Interviewer: The target is a SnoaL-like domain-containing protein from Flavobacteriales: MKKLSFLLAFMFCFFAVKAQKAEQQLDQLMTSWHKAAAKADFNAYFGLLHEKSIYMGTDATERWTKPEFISFAKPYFDRGTAWNFTAVDRHISFSKDGNTAWVDEILDTKNMSLCRGSGVLIKENGKWKIIQYVLSMTVPNNLANDVTKIKTPEEGKVLKDFQSKK

The starting minibinder is: GMTKEELRQELEAEQSAIEDKMEKNLSKILNELLKEMKETDDEKLQDLILDTAFELMEINMKIVEAMDKAVEKIVEEAN

Folding the sequences together gives this model.
Amino acid sequence: MKKLSFLLAFMFCFFAVKAQKAEQQLDQLMTSWHKAAAKADFNAYFGLLHEKSIYMGTDATERWTKPEFISFAKPYFDRGTAWNFTAVDRHISFSKDGNTAWVDEILDTKNMSLCRGSGVLIKENGKWKIIQYVLSMTVPNNLANDVTKIKTPEEGKVLKDFQSKK
Amino acid sequence: GMTKEELRQELEAEQSAIEDKMEKNLSKILNELLKEMKETDDEKLQDLILDTAFELMEINMKIVEAMDKAVEKIVEEAN
């Protein structure tokens, strides 16, 4: 039992260090992704997106495939001024086989105050790519009623559009 | 052509794929050694199992280091 306990402890430490390294890798990837937008580095930014990626912006109508997101973003990147998001909180979780990860983060933004970013990454052929990302403006609970009143007329139109699709 | 950075990214992806397979196989072997450790009271066998497990974990780390060095050398020589 004593020798078994030592072996189990060493194995725990060995694999815990490997897991921490993988988490740090994805933390750096997400930070680099946001920095690429801040530098208007098109190839670095879109190079981290999987070809089948879906990006969902803060507006309820914004659901983009990678080509659609490129079309939206290209004018901003061409002008050298895209969005500058800084993560102030981030958590990364991994699937059992270590080939899928999901991230949630709070972003400090210039024009939208705090946003929550949520994403899924997949590892294929040794490379991590973002396959889904959702950006949402956050609403403090004590302001929820006021925000609801402001946005409801506009989102009522959007709701009717969604309801008319079959 | 491929730039040095593009070459590095491709080699690191291949290295990562190899490392993942090595970790999976190492886990299987270590689990078998754990099973043998639990099933014996033979102190000499227990010592053999401990030494083997520790050396396998160290070999895994050394292989990763060797691949890191190989990637750097290949990228540096690609001019």

Where do they meet?

Designer: Every structure and binding outcome here is computed, not measured. The binder's two helices lie against a largely hydrophobic target helix bearing Leu4, Leu7, Leu8, Phe10, Met11, Phe14 and Phe15, flanked by Lys3 and Lys18. Binder helix 1 also reaches a target turn between Lys123 and Lys127. Each variant is compared with the template, the best design so far.

Interviewer: What does L34T/M57V do?

Designer: Binder Leu34, on helix 1, touches target Leu7, Leu8 and Met11; binder Met57, on helix 2, touches target Phe10, Met11 and Phe14. The variant is inferior by the score and cannot be placed reliably. Shortening both side chains, and making one polar, may leave that surface poorly covered.

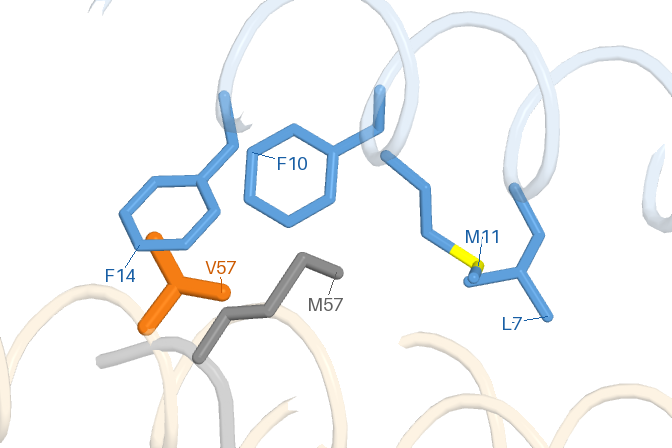
M57V beside target Leu7, Phe10, Met11 and Phe14, with the old side chain gray, the new orange and target residues blue. Only one of the repeated predictions is pictured each time, with dashes for its possible hydrogen bonds; the text follows the consensus of the predictions, so the two can differ.

Interviewer: And A13H/D47Y/A53W?

Designer: Binder Ala13 meets target Gly126 and Lys127, while binder Asp47 and Ala53 meet target Lys3 and Leu7, respectively. The predicted loss is large, with no dependable pose. Crowding, or removing Asp47's salt bridge, could be responsible.

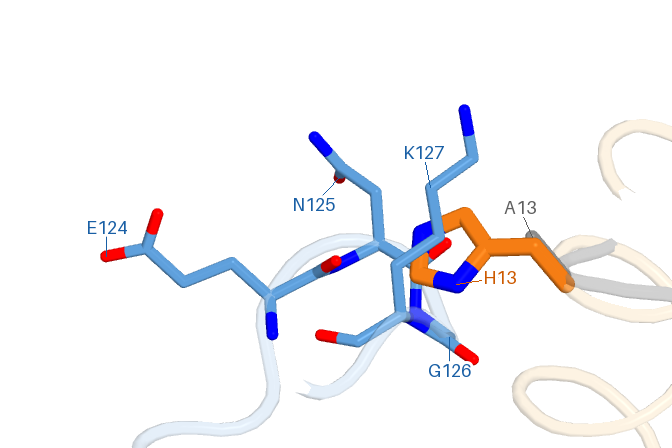
A13H laid onto the template's pose, near target Glu124, Asn125, Gly126 and Lys127.

Interviewer: What about S16D/E43A?

Designer: Binder Ser16 hydrogen-bonds to target Lys123 and touches Gly126; binder Glu43 grazes target Lys3. This is computed to be unfavorable. Aspartate near lysine looks reasonable, but the pose is too uncertain to explain the result.

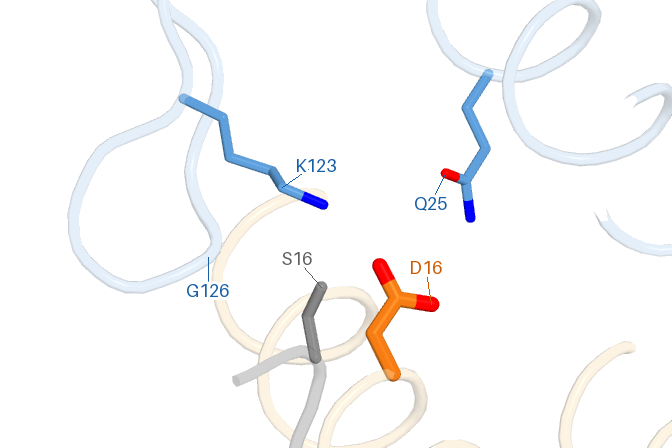
S16D with target Gln25, Lys123 and Gly126.

Interviewer: How does L26R/N31Y/D47Q fare?

Designer: Binder Leu26 rests on target Phe14, binder Asn31 brushes target Met11, and binder Asp47 pairs with target Lys3. It is a predicted loss, without a trustworthy placement. Adding charge beside phenylalanine and neutralizing an acid may both hurt.

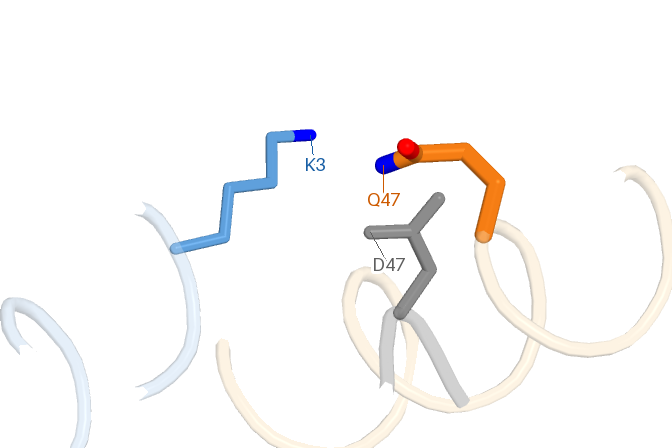
D47Q with target Lys3.

Interviewer: And L34V/N60D?

Designer: Binder Leu34 covers target Leu7, Leu8 and Met11; binder Asn60 touches target Phe14 and hydrogen-bonds to Lys18. The predicted gain is large, and this becomes the template. Valine keeps leucine's partners, while aspartate stays on target Phe14 and forms a salt bridge with Lys18. That charge pairing plausibly helps, though neither change is tested alone.

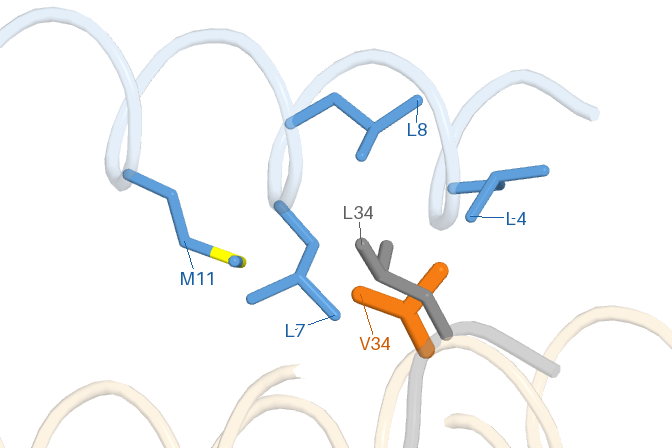
L34V with target Leu4, Leu7, Leu8 and Met11.

Interviewer: What comes of D20I/S27G/M57K?

Designer: Binder Asp20 forms a salt bridge with target Lys123, binder Ser27 skims target Phe15, and binder Met57 occupies the hydrophobic patch. The variant is far inferior by the score, its pose unresolved. A lost charge pair, a helix-loosening glycine and a buried lysine are all suspects.

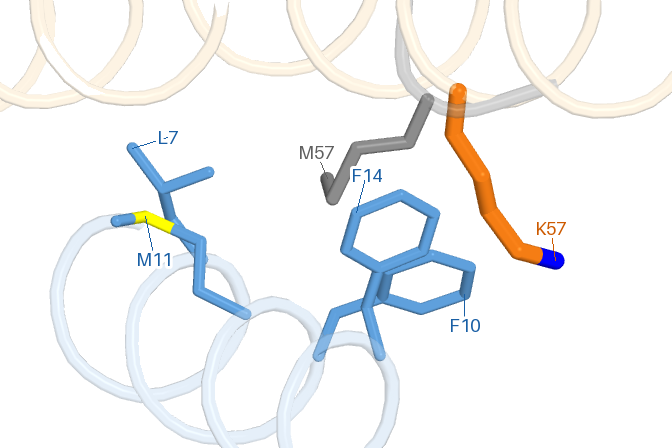
M57K laid onto the template's pose, near target Leu7, Phe10, Met11 and Phe14.

Interviewer: And E5A/V64S?

Designer: Binder Glu5 has no lasting partner, and binder Val64 only grazes target Lys18 and Lys21. The prediction is essentially unchanged, so the template stays. Binder Glu43 gains a backbone hydrogen bond to target Lys3, but neither new residue engages steadily, suggesting peripheral positions.

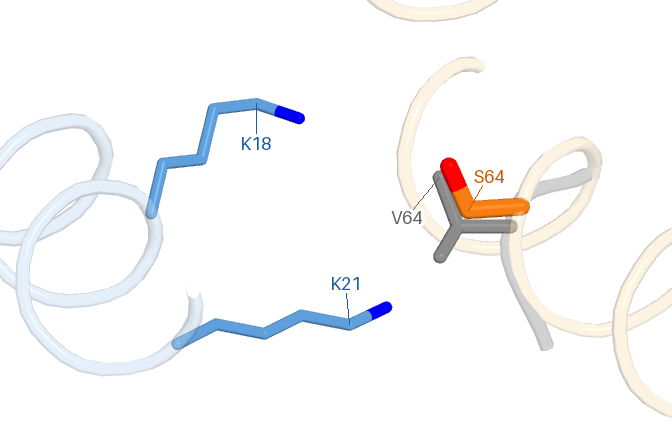
V64S with target Lys18 and Lys21.

Interviewer: What about E19R/D20E/E43D?

Designer: Binder Glu19 and Glu43 lightly touch target Lys21 and Lys3, respectively; binder Asp20 pairs with target Lys123. The combination is computed to be unfavorable. Binder Glu20 keeps the bridge and Asp43 adds one to target Lys3, but binder Glu23 leaves target Phe15. Arginine makes no steady contact and may be unwelcome near lysines.

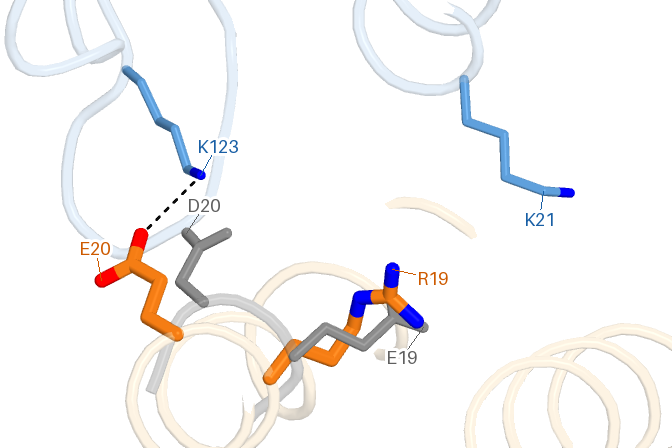
D20E and E19R with target Lys21 and Lys123.

Interviewer: And E23K/F54V?

Designer: Binder Glu23 lies against target Phe15 and Lys18, and binder Phe54 against target Phe10. The variant comes out about level and is not kept. Target Phe15 and Phe10 retain those partners, and binder Met37 reaches target Leu7, perhaps offsetting the lost lysine contact.

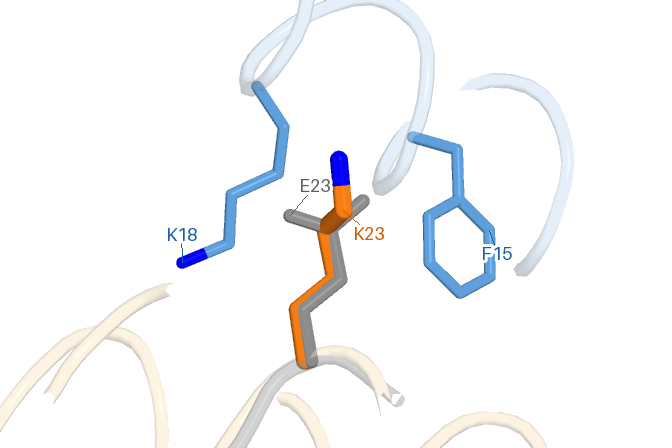
E23K with target Phe15 and Lys18.

Interviewer: How does A13T/Q46Y/M61T do?

Designer: Binder Ala13 sits against the turn, binder Gln46 brushes target Lys3, and binder Met61 meets target Phe14. It is inferior by the score. Tyrosine hydrogen-bonds to target Leu4's backbone, but the threonines give up packing on target Gly126 and Phe14, and binder Ser16 loses its hydrogen bond. Those losses may outweigh the additions.

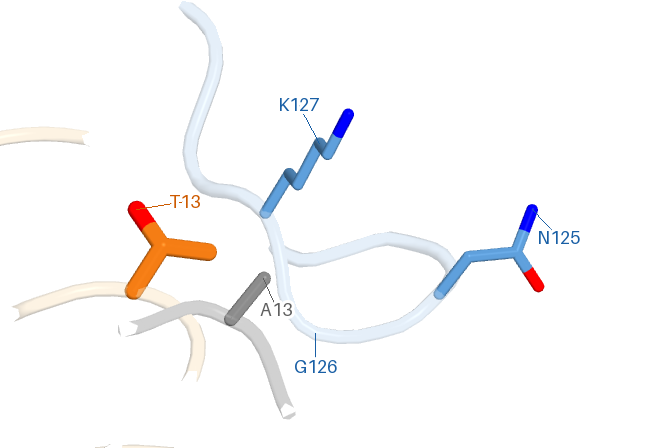
A13T with target Asn125, Gly126 and Lys127.

Interviewer: And A17I/I59R/K69Q?

Designer: Binder Ala17 just reaches target Gly126; binder Ile59 and Lys69 have no regular partners. This is superior by the score and becomes the template. Binder Ile17 now rests against target Asn125. Its longer reach is a plausible cause, although the other changes, still without steady contacts, could contribute.

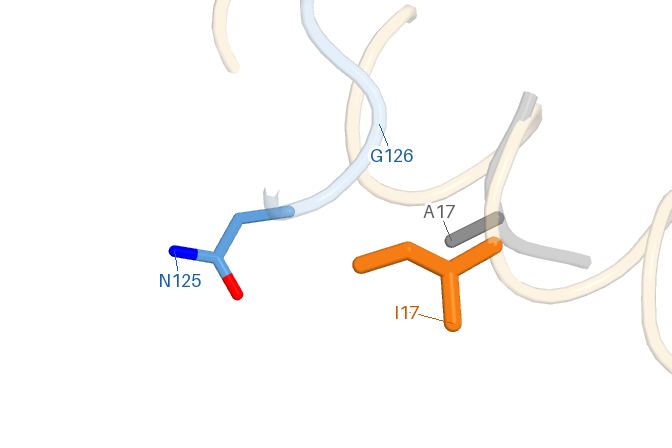
A17I with target Asn125 and Gly126.

Interviewer: What does L50F/D68A do?

Designer: Binder Leu50 touches target Leu7, and binder Asp68 skims target Lys21. The result is roughly a tie, leaving the template in place. The ring spans target Lys3, Phe6 and Leu7, yet broader contact brings the pair no clear predicted gain.

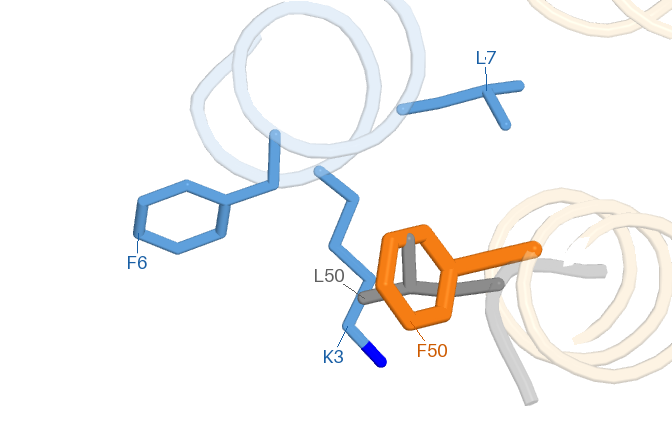
L50F with target Lys3, Phe6 and Leu7.

Interviewer: And D20F/F54H?

Designer: Binder Asp20 pairs with target Lys123, and binder Phe54 covers target Phe10. A predicted loss follows. The new phenylalanine merely brushes target Asp97 and Asn99, and histidine scarcely reaches target Phe10. Losing both the salt bridge and the packing probably explains it.

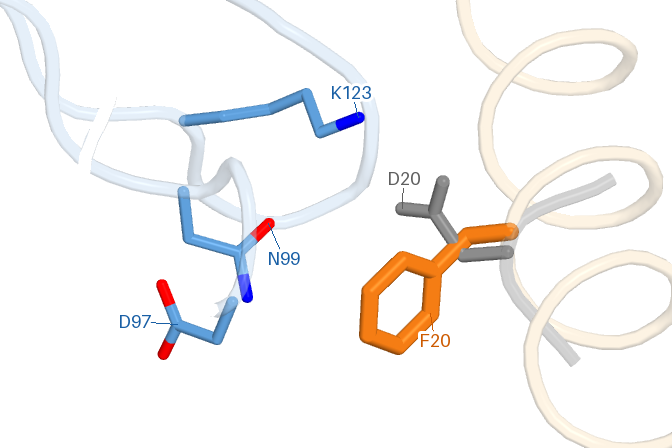
D20F with target Asp97, Asn99 and Lys123.

Interviewer: What about E23Q/M57W?

Designer: Binder Glu23 contacts target Phe15 and Lys18; binder Met57 contacts target Phe10, Met11 and Phe14. This is computed to be strongly unfavorable. Tryptophan keeps both rings but loses target Met11, and binder Asp60 loses target Phe14 and Lys18. Its bulk may disturb the local fit, despite new salt bridges elsewhere.

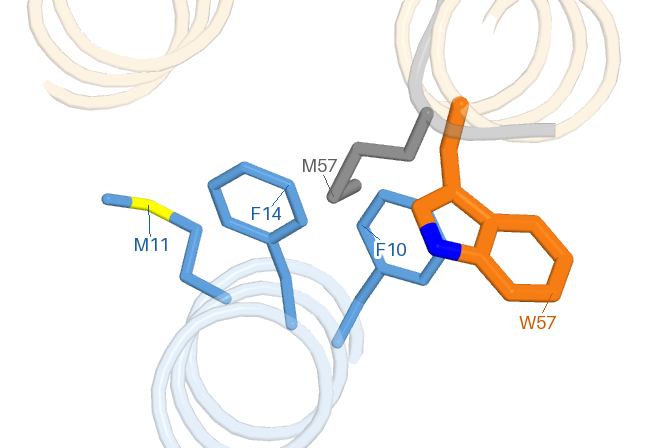
M57W with target Phe10, Met11 and Phe14.

Interviewer: And A13G/N25E?

Designer: Binder Ala13 nestles against target Gly126 and Lys127, while binder Asn25 has no steady partner. The score rates this inferior. Glycine only skims the turn, glutamate stays unengaged, and binder Glu23 loses target Lys18. Alanine's methyl may support both packing and helix stability.

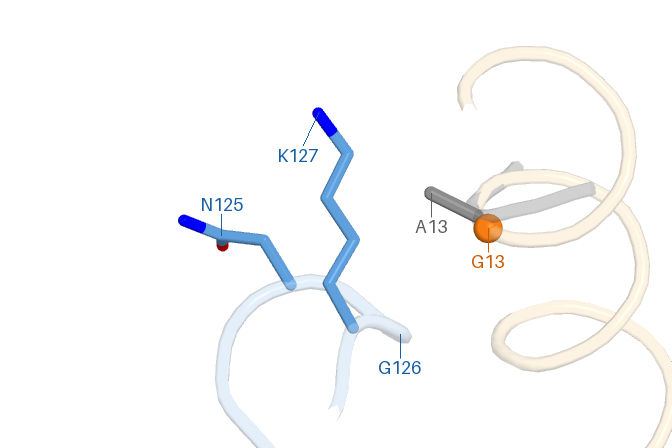
A13G with target Asn125, Gly126 and Lys127.

Interviewer: How does E43D/M57Y/V64E fare?

Designer: Binder Glu43 has a backbone hydrogen bond with target Lys3, binder Met57 fills its patch, and binder Val64 grazes target Lys18 and Lys21. There is a large predicted loss. The binder sits differently, with aspartate pairing with target Lys123, glutamate with Lys3, and tyrosine lying on Lys3, Leu4 and Leu7. Tyrosine may not fit the original arrangement.

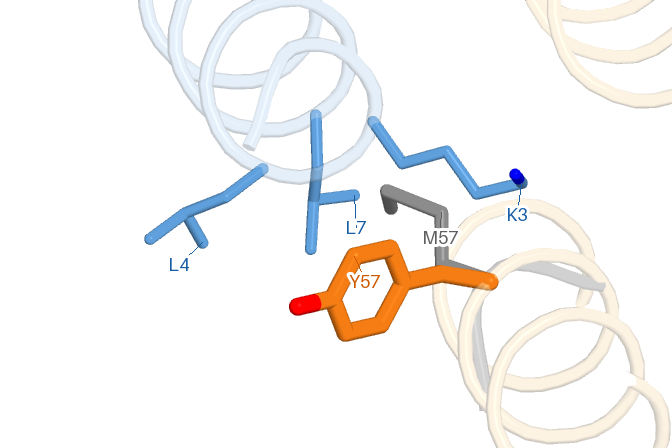
M57Y with the old binder laid onto the new pose, near target Lys3, Leu4 and Leu7.

Interviewer: And M37L/F54Y?

Designer: Binder Met37 touches target Lys3 and Leu4; binder Phe54 touches target Phe10. The prediction hardly moves, and the template stays. Leucine retains target Leu4, and tyrosine covers target Leu7 and Phe10, so these similar side chains seem to do comparable work.

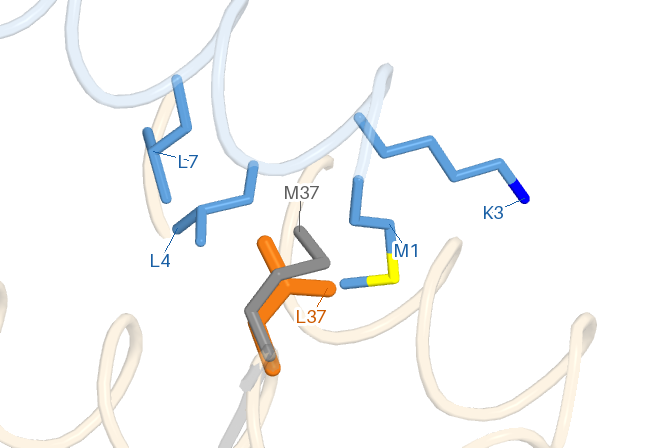
M37L with target Met1, Lys3, Leu4 and Leu7.

Interviewer: Which design is best overall?

Designer: The one carrying A17I/L34V/I59R/N60D/K69Q, which is far superior to the start by the score and has a confidently predicted interface: GMTKEELRQELEAEQSIIEDKMEKNLSKILNELVKEMKETDDEKLQDLILDTAFELMERDMKIVEAMDQAVEKIVEEAN

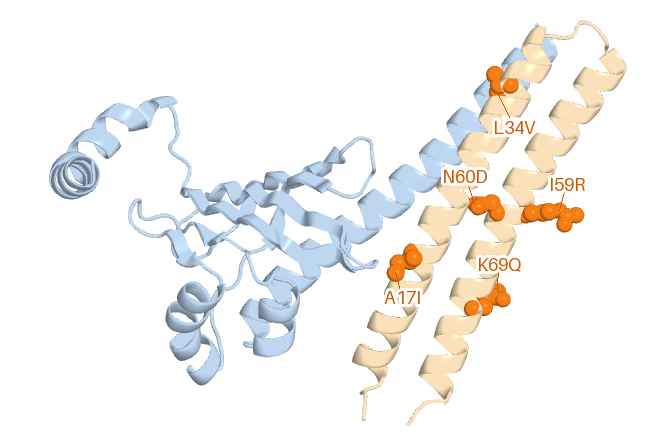
The final complex, with the target pale blue, the binder pale orange and side chains differing from the start as orange spheres.

Interviewer: What does this target want from a binder?

Designer: Because changes come in groups, individual preferences are inferences. The predictions favor a nonpolar face along the target helix, built from binder Leu26, Leu30, Val34, Met37, Leu50, Phe54, Met57 and Met61. Around it, they favor acids: binder Glu10, Asp20, Asp47 and Asp60 pair with target Lys127, Lys123, Lys3 and Lys18, respectively. Against the turn, they favor the binder's small Ala13, hydrogen-bonding Ser16 and longer, nonpolar Ile17.

Binder positions 37, 50 and 54 appear to tolerate some other hydrophobic side chains. The predictions discourage adding charge to the nonpolar face, removing those acids, or replacing binder Ala13, Asp20 or Met57, since every variant altering one of these three is a predicted loss.